Antibody side chains against a halobacterial PIN domain

How does an antibody grip a surface where acidic side chains lie among greasy and aromatic ones? Burying nonpolar atoms is generally favorable, while taking water from a carboxylate is costly unless a new partner replaces it. A site on a PIN domain-containing protein from Halobacteria poses this problem.

The target sequence is: MYVDTDVVLAVLKADDWLSSAVDLEKIPDPKTSVATCIEVQYAMQDEWDRERRTTVHEQLADEGVQLVPLRFEHIDAGSTLQRAYERLNLFDAVHLGVATVLDETVVSTDTLYPEIQEIEHIDPRDLE

The starting antibody Fv is: VH: EVTLKESGPALVKPTQTLTLTCTFSGFSFNFRLMDFGWIRQPPGKALEWLANIFLPQYEAYNPSLKNRLTISKDTSKNQVVLTMTNMDPVDTATYYCARILDVYLAVWGQGTMVTVSS VL: DIQMTQSPSSLSASVGDRVTITCLASEDIDDKLAWYQQKPGKAPKLLIYAADKLQSGVPSRFSGSGSGTDYTLTISSLQPEDFATYYCQQSESPLFTFGGGTKVEIK

Backbone model:
Amino acid sequence: MYVDTDVVLAVLKADDWLSSAVDLEKIPDPKTSVATCIEVQYAMQDEWDRERRTTVHEQLADEGVQLVPLRFEHIDAGSTLQRAYERLNLFDAVHLGVATVLDETVVSTDTLYPEIQEIEHIDPRDLE
Amino acid sequence: EVTLKESGPALVKPTQTLTLTCTFSGFSFNFRLMDFGWIRQPPGKALEWLANIFLPQYEAYNPSLKNRLTISKDTSKNQVVLTMTNMDPVDTATYYCARILDVYLAVWGQGTMVTVSS
Amino acid sequence: DIQMTQSPSSLSASVGDRVTITCLASEDIDDKLAWYQQKPGKAPKLLIYAADKLQSGVPSRFSGSGSGTDYTLTISSLQPEDFATYYCQQSESPLFTFGGGTKVEIK
Repeated sequence: MYVDTDVVLAVLKADDWLSSAVDLEKIPDPKTSVATCIEVQYAMQDEWDRERRTTVHEQLADEGVQLVPLRFEHIDAGSTLQRAYERLNLFDAVHLGVATVLDETVVSTDTLYPEIQEIEHIDPRDLE
Repeated sequence: EVTLKESGPALVKPTQTLTLTCTFSGFSFNFRLMDFGWIRQPPGKALEWLANIFLPQYEAYNPSLKNRLTISKDTSKNQVVLTMTNMDPVDTATYYCARILDVYLAVWGQGTMVTVSS
Repeated sequence: DIQMTQSPSSLSASVGDRVTITCLASEDIDDKLAWYQQKPGKAPKLLIYAADKLQSGVPSRFSGSGSGTDYTLTISSLQPEDFATYYCQQSESPLFTFGGGTKVEIK
């Protein structure tokens, strides 16, 4: 399954009651993309120090999440989705582009993703 | 500039449902990754926490109001929505939304006054 | 629920005074304590987070201290713009709670 940045952040934040919100063991063959590392660095600029923000790939490896390299075909697939669904932002388009090319189900709490016909989506709270 | 703005009715009748919307404005690539809370303050009284929404959708509610509150995010509109059922005159207050950084209420909206009366 | 007891409820002070406000948690909150300033008709403003860390743009005359259940906000030399109501708030629990507030008034 392809895990979106909201799921990745829920896993990586060191807090007992936040860590109980997502069970990574229920996500088969979890993977995400290099775009997640960029998004985390941007999103956590006010909360995490520089070293923590720039070592997301190491933190993902420690959790057993595979990191997929970005290719032009991912960007092209994302751009196609973004043209069809104008409400998708840049990072949404990239994540869904990667998931589409990999033919992976997207794990995310984003309320827009269930409306996108081209992808299979699951809310992490509905796993198992 | 990045701001939070509360909106909703200024006047609500007893027993009605209040719906408040907090709109995040500014550069919003990461709104879906942000955490938010709602707080109220009756006139001349202390701050009272109402609800939080954390990633990925962990919702926490004030236990004294738990059955009356719902918090949600609408990522398509950059909005956080608070719904409060069965309003009563004692619920008259200024309602604030705030952005949570880590676990702290770091950025507050200006607040919106809600009066509950016949 | 974690209860926060803030004292005093009000105080009067002169410009230049050292002001101390205390906050007592009903259980250990592991330094997950914030202090807010609120001026009349305005939204609260975060001053101190993680018990002792100064928020960006907050003057250095404000400081936080304490651990466990006992926490203190100190204003080293009170300025005219510091007359406001101050609140503590715990976030050790996902169920946030505020102290009752301390109104700081001109003597």

Each effect reported here rests on an assessment of a predicted interface, so structures and outcomes alike are computed, not measured. Numbering runs sequentially along each chain and follows no antibody scheme. Each trial alters the reference, meaning the best design so far.

Does the heavy-chain F29V variant hold onto the target as well as the starting design? Yes, it is predicted to hold about as well, and the reference stays. In CDR-H1, heavy-chain Phe29 rests against target Tyr42, whereas valine meets target Phe91. One nonpolar contact seems to substitute for another.

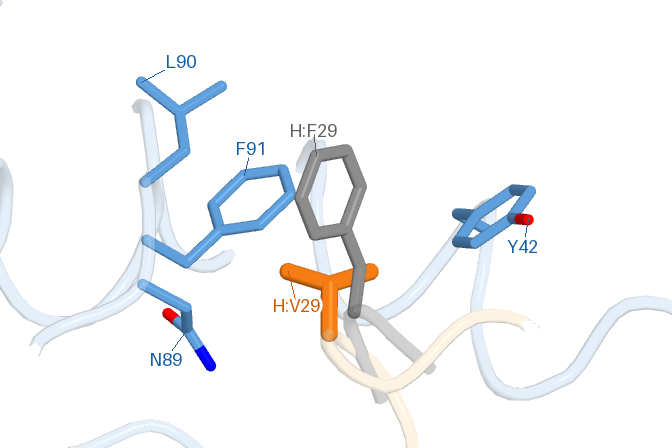
Heavy-chain F29V near target Tyr42 and Phe91, with the old side chain gray, the new one orange and target residues blue. Only one of the repeated predictions is pictured each time, with dashes for its possible hydrogen bonds; the text goes by what most predictions agree on, which may be fewer bonds.

What does heavy-chain P56Y do to the interaction? It tightens the predicted interaction greatly, and the variant becomes the reference. The CDR-H2 proline touches target Ala10, Ala21, Val22 and Thr109, and tyrosine adds Val7, Pro124 and Arg125. Fuller occupation of this largely nonpolar pocket may help, as may release from proline's backbone constraint.

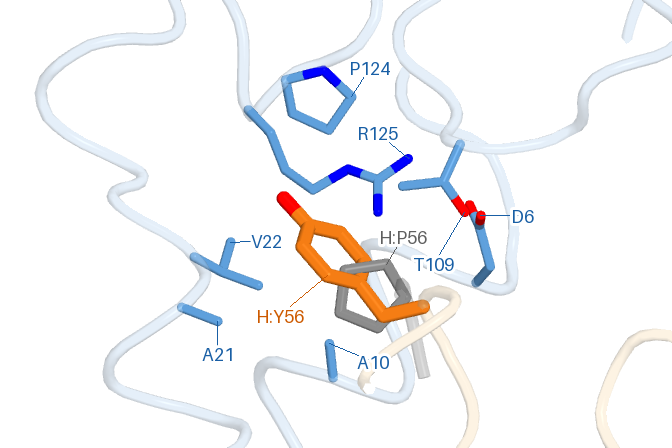
Heavy-chain P56Y among target Ala10, Val22, Thr109, Pro124 and Arg125.

Would swapping in heavy-chain D102H + light-chain P94Y be an upgrade for binding? No, it is a large predicted downgrade. Heavy-chain Asp102 in CDR-H3 hydrogen-bonds through its backbone to target Glu47, and light-chain Pro94 in CDR-L3 lies against target Trp17. The variant cannot be placed reliably, so contacts cannot show which mutation is responsible.

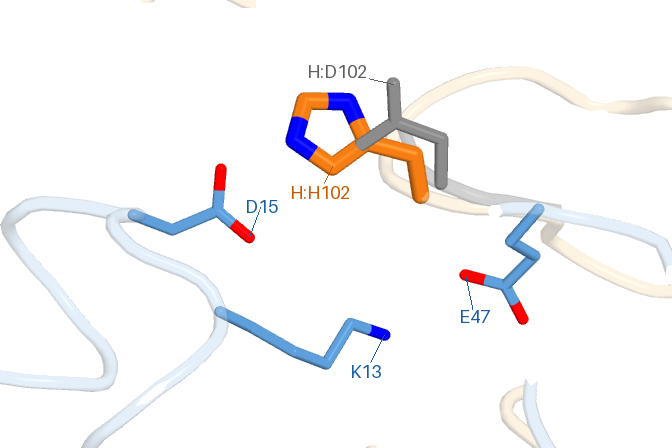
Heavy-chain D102H laid onto the earlier pose, near target Lys13, Asp15 and Glu47.

What does heavy-chain F36A + L55V do to affinity? It raises predicted affinity, and both mutations enter the reference. Heavy-chain position 36 has no steady target contact before or after. Heavy-chain Val55 in CDR-H2 keeps leucine's contacts with target Leu9 and Ala10 but drops Asp6 and Lys13, while heavy-chain Arg32 gains a salt bridge to target Asp110. The smaller side chains may let the loops settle differently, though neither mutation can be credited alone.

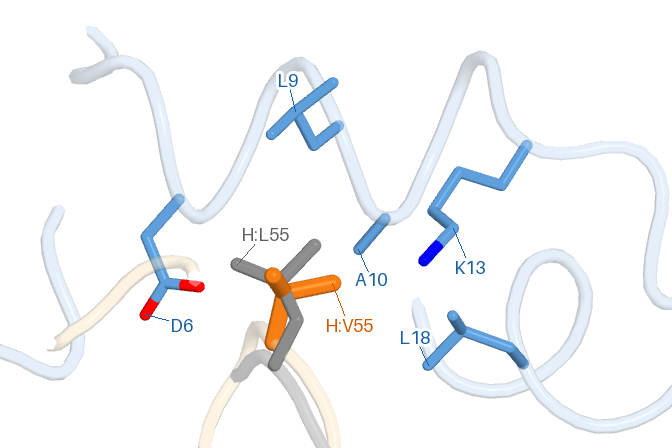
Heavy-chain L55V beside target Asp6, Leu9, Ala10 and Lys13.

What is the net effect on binding of heavy-chain Y56R + R99K? A large net loss is predicted, with no dependable bound arrangement. Heavy-chain Tyr56 fills its pocket in the reference, and heavy-chain Arg99 in CDR-H3 pairs with target Asp46. Arginine may suit that pocket poorly, and lysine keeps the charge at 99 with a different reach, but this trial cannot separate the two.

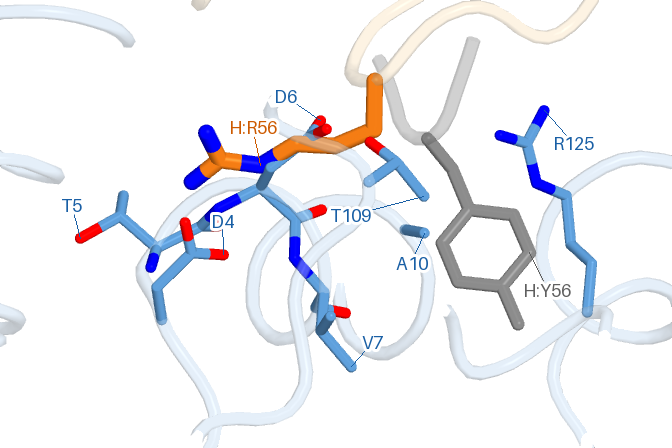
Heavy-chain Y56R laid onto the earlier pose, near target Asp6, Val7, Ala10 and Arg125.

Is the interaction likely to be reinforced by heavy-chain A36V + F54D? No, it is predicted to be badly undermined, and no trustworthy complex emerges. Heavy-chain Ala36 makes no lasting target contact, while heavy-chain Phe54 in CDR-H2 leans on target Trp17. Replacing that aromatic partner with a carboxylate is a plausible cause, although valine could also disturb the antibody itself.

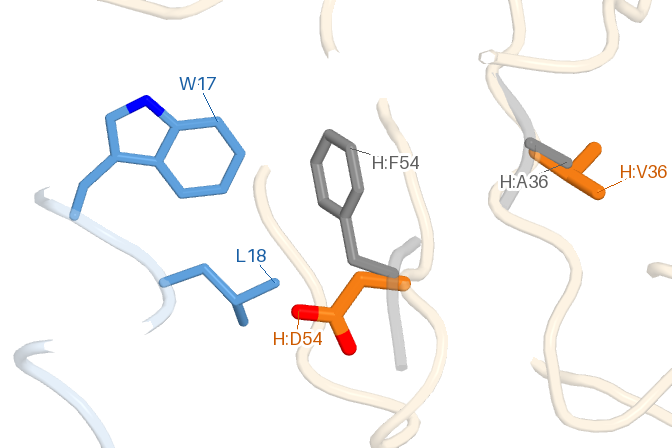
Heavy-chain A36V + F54D laid onto the earlier pose, with target Trp17 and Leu18.

Does the heavy-chain L33Y + Y56E variant still hold on as well as the reference? No, it is expected to hold far less well, and its placement is uncertain. Heavy-chain Leu33 in CDR-H1 nestles among target Thr5, Asp6, Leu9, Glu39 and Ala43. Tyrosine could crowd that space, while glutamate at heavy-chain 56 would bring charge into mostly nonpolar surroundings.

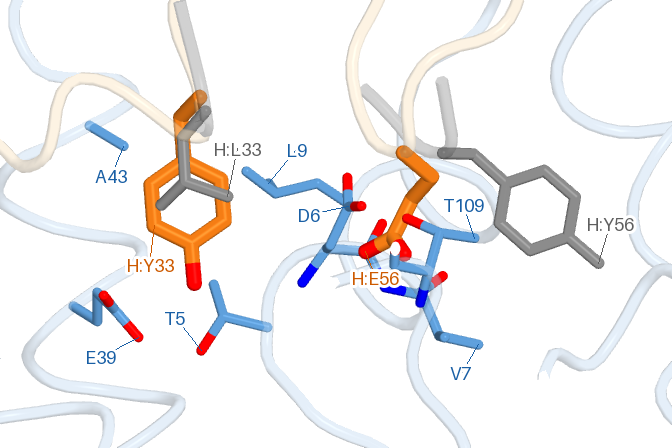
Heavy-chain L33Y + Y56E laid onto the earlier pose, with target Asp6, Val7, Leu9 and Glu39.

What does heavy-chain D102S + V103N do to the interaction? It tightens the modelled interaction, and the pair is carried forward. In CDR-H3, serine preserves the backbone hydrogen bond to target Glu47 and removes a negative charge near target Asp15. Asparagine trades valine's contact with target Trp17 for a hydrogen bond to Asp15. Either change could suit this acidic patch.

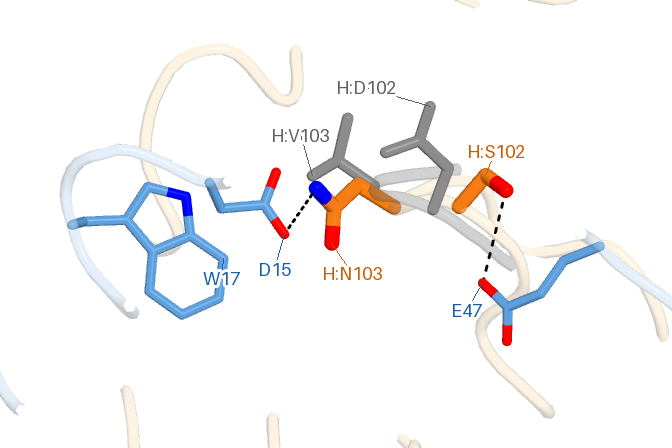
Heavy-chain D102S + V103N with target Asp15, Trp17 and Glu47.

Would heavy-chain S28P + light-chain E92P be an upgrade? No, predicted binding takes a steep downgrade, and the complex has no clear geometry. Heavy-chain Ser28 only grazes target Tyr42 and Gln45, as light-chain Glu92 does target Trp17. Such faint contacts do not explain the loss, but either proline might distort its loop.

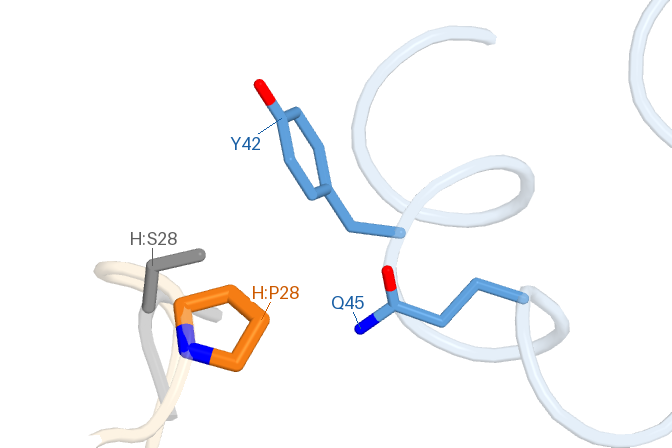
Heavy-chain S28P near target Tyr42 and Gln45.

How does heavy-chain N103R affect affinity? It leaves predicted affinity about unchanged, so asparagine stays. Arginine replaces the hydrogen bond to target Asp15 with a salt bridge and also touches target Trp17. Those gains may be offset elsewhere, since heavy-chain Tyr56 loses its backbone hydrogen bond to target Asp6 and light-chain Glu92 now lies near target Asp16.

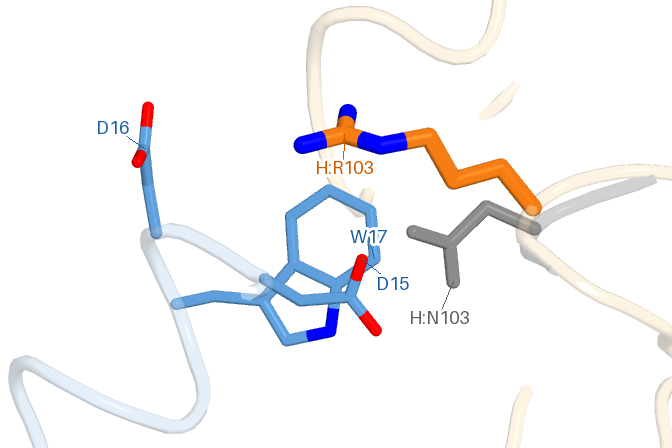
Heavy-chain N103R beside target Asp15, Asp16 and Trp17.

What is the net effect of heavy-chain L33D? It brings a large net loss in computed binding, leaving no reliable placement. Aspartate removes leucine's nonpolar surface from target Leu9 and Ala43 and would sit near target Asp6 and Glu39. Lost packing and charge repulsion probably act together.

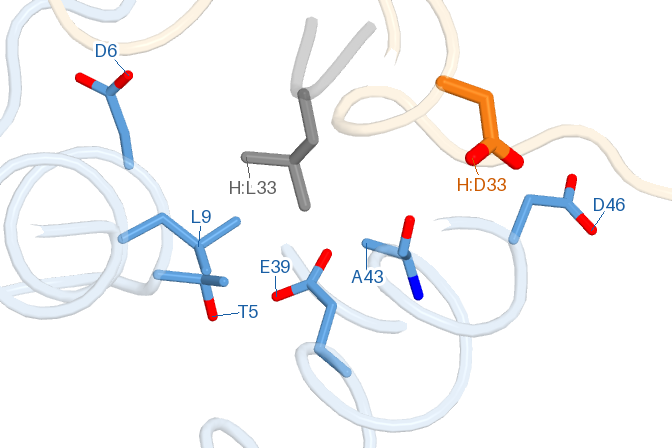
Heavy-chain L33D laid onto the earlier pose, among target Asp6, Leu9, Glu39 and Ala43.

Is heavy-chain R32E likely to reinforce the interaction? No, the prediction leaves it much as it is, and the reference stands. In CDR-H1, heavy-chain Arg32 forms salt bridges with target Asp4, Asp92 and Asp110 and a hydrogen bond with Tyr113. Glutamate gives these up and puts a like charge near Asp110. The contacts do not explain why this is tolerated.

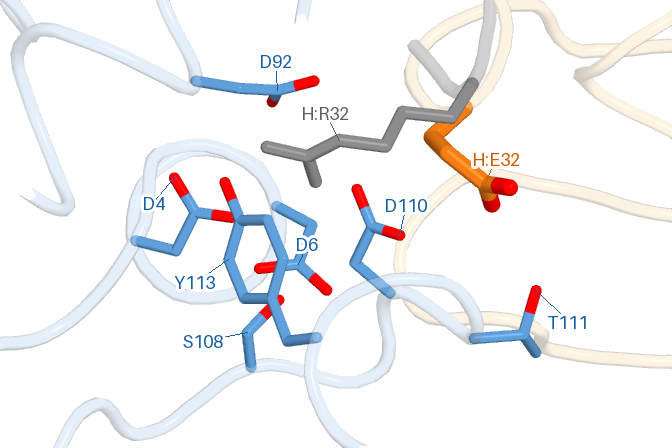
Heavy-chain R32E with target Asp4, Asp92, Asp110 and Tyr113.

Does the heavy-chain Y56A + S102N variant hold on as well as before? Yes, about as well by prediction, though it is not carried forward. Alanine loses tyrosine's pocket contacts but keeps the backbone hydrogen bond to target Asp6. Asparagine adds packing and a hydrogen bond at target Glu47, and heavy-chain Val55 reaches target Leu18. These gains may compensate, or the ring may matter less than its contacts suggest.

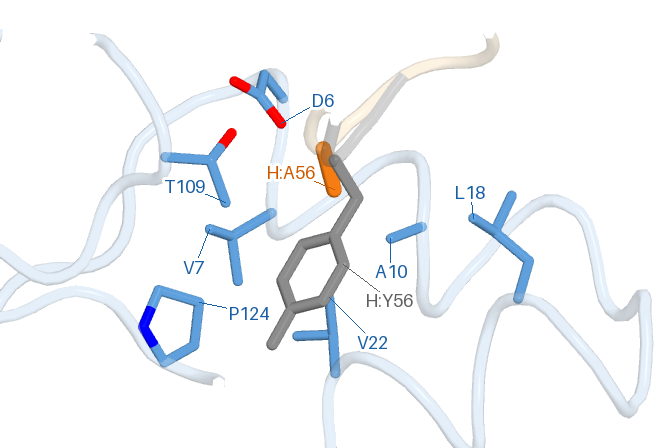
Heavy-chain Y56A among target Asp6, Val7, Ala10, Leu18 and Val22.

What does heavy-chain S102D do to the interaction? Nothing notable is predicted, and serine stays. Aspartate keeps the backbone hydrogen bond to target Glu47 and rests against that residue despite their like charges. Since undoing D102S makes so little difference, heavy-chain V103N probably supplies most of that pair's earlier benefit.

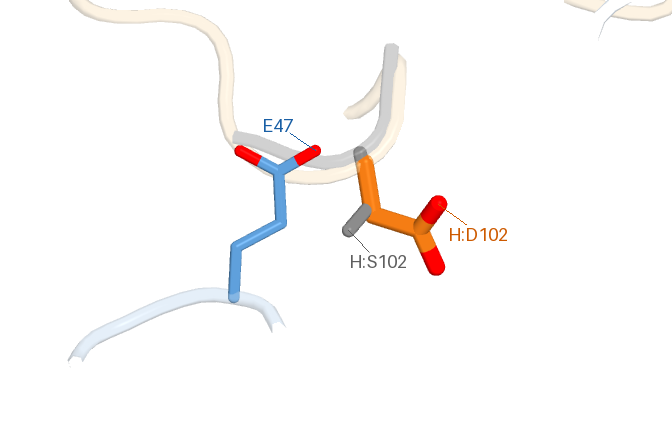
Heavy-chain S102D beside target Glu47.

Would swapping in heavy-chain L33F + Y56G upgrade binding? No, the computed result is a severe downgrade. Phenylalanine touches the same target residues as leucine, but glycine merely brushes target Thr109 and Arg125 and loses the backbone hydrogen bond to Asp6. An emptied pocket and a floppier loop could be responsible, though strain from phenylalanine is not excluded.

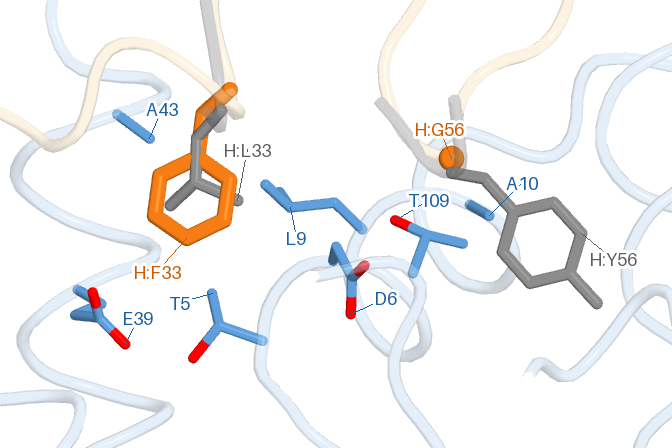
Heavy-chain L33F + Y56G with target Asp6, Leu9, Ala10, Glu39 and Thr109.

What does heavy-chain R32T + Y56V do to affinity? It lowers predicted affinity. Threonine touches target Asp6 and Asp110 without arginine's salt bridges. Valine stays in the pocket but no longer reaches target Ala21, Pro124 or Arg125. Both positions tolerate lost contacts in other variants, so the cause may lie in these branched shapes or in their combination.

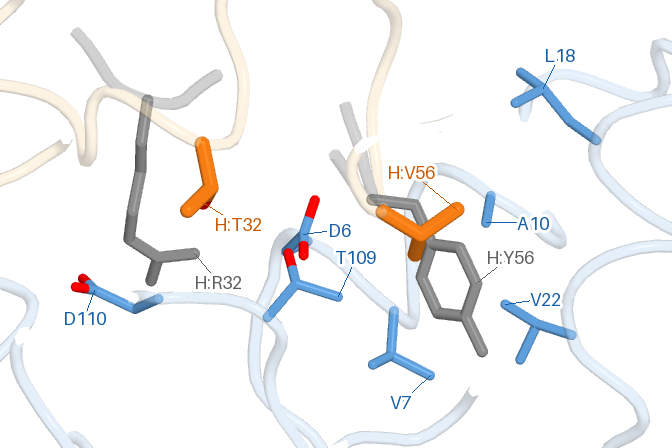
Heavy-chain R32T + Y56V with target Asp6, Val7, Val22, Thr109 and Asp110.

What is the net effect of heavy-chain Y56R alone? A large net loss in binding is predicted. Of tyrosine's packing partners, arginine keeps only target Ala10, turning toward target Lys13 and Leu18 and forming a salt bridge with Asp15. The charged group seems to avoid the pocket, and its new bonds evidently do not compensate. This mutation could by itself account for the earlier loss with heavy-chain R99K.

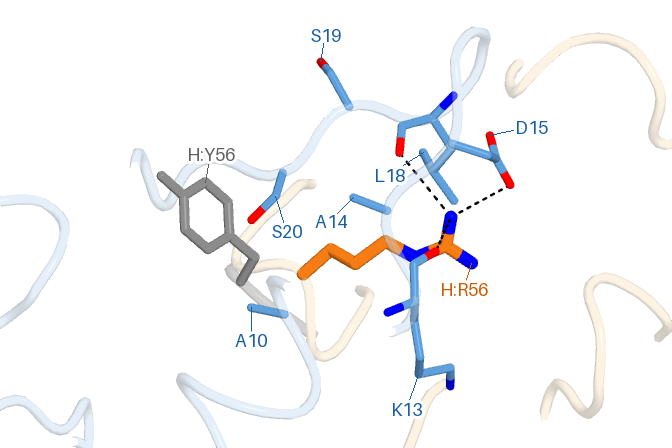
Heavy-chain Y56R with the old binder laid onto the new pose, near target Ala10, Lys13, Asp15 and Leu18.

The best design overall carries heavy-chain F36A + L55V + P56Y + D102S + V103N. Its interface is confidently modelled, and it is predicted to bind far better than the start.

Its sequence is: VH: EVTLKESGPALVKPTQTLTLTCTFSGFSFNFRLMDAGWIRQPPGKALEWLANIFVYQYEAYNPSLKNRLTISKDTSKNQVVLTMTNMDPVDTATYYCARILSNYLAVWGQGTMVTVSS VL: DIQMTQSPSSLSASVGDRVTITCLASEDIDDKLAWYQQKPGKAPKLLIYAADKLQSGVPSRFSGSGSGTDYTLTISSLQPEDFATYYCQQSESPLFTFGGGTKVEIK

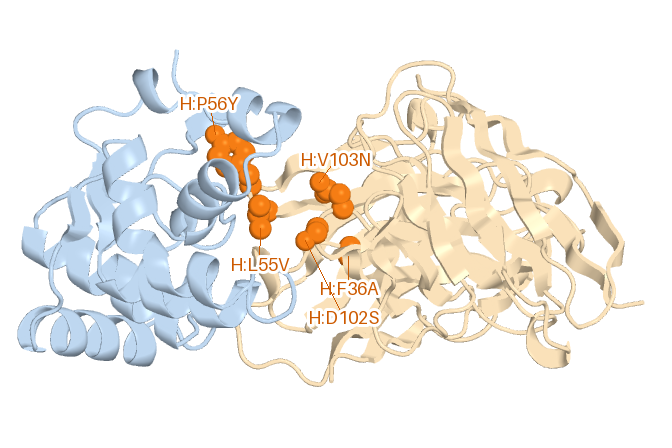
The final complex, with the target pale blue, the binder pale orange and side chains that differ from the start as orange spheres.

The predictions favor a nonpolar core built mainly by the heavy chain. Heavy-chain Leu33 sits against target Leu9 and Ala43, and heavy-chain Val55, favored together with Ala36, meets target Leu9 and Ala10. Heavy-chain Phe54 and Tyr58 join light-chain Pro94 around target Trp17. At heavy-chain 56, tyrosine is strongly preferred to proline or arginine, although alanine does about as well when paired with heavy-chain Asn102.

At the acidic edge, the predictions favor a hydrogen-bond donor for target Asp15, either asparagine or arginine, at heavy-chain 103. Heavy-chain 102 accepts serine or aspartate, and heavy-chain 32 even accepts charge reversal, so salt bridges alone are a poor guide. The clearest things to avoid are aspartate at heavy-chain 33 and arginine at heavy-chain 56. Paired mutations also caution, less directly, against acids at heavy-chain 54 or 56, glycine at heavy-chain 56, aromatic rings at heavy-chain 33 or light-chain 94, and new prolines in the flanking loops.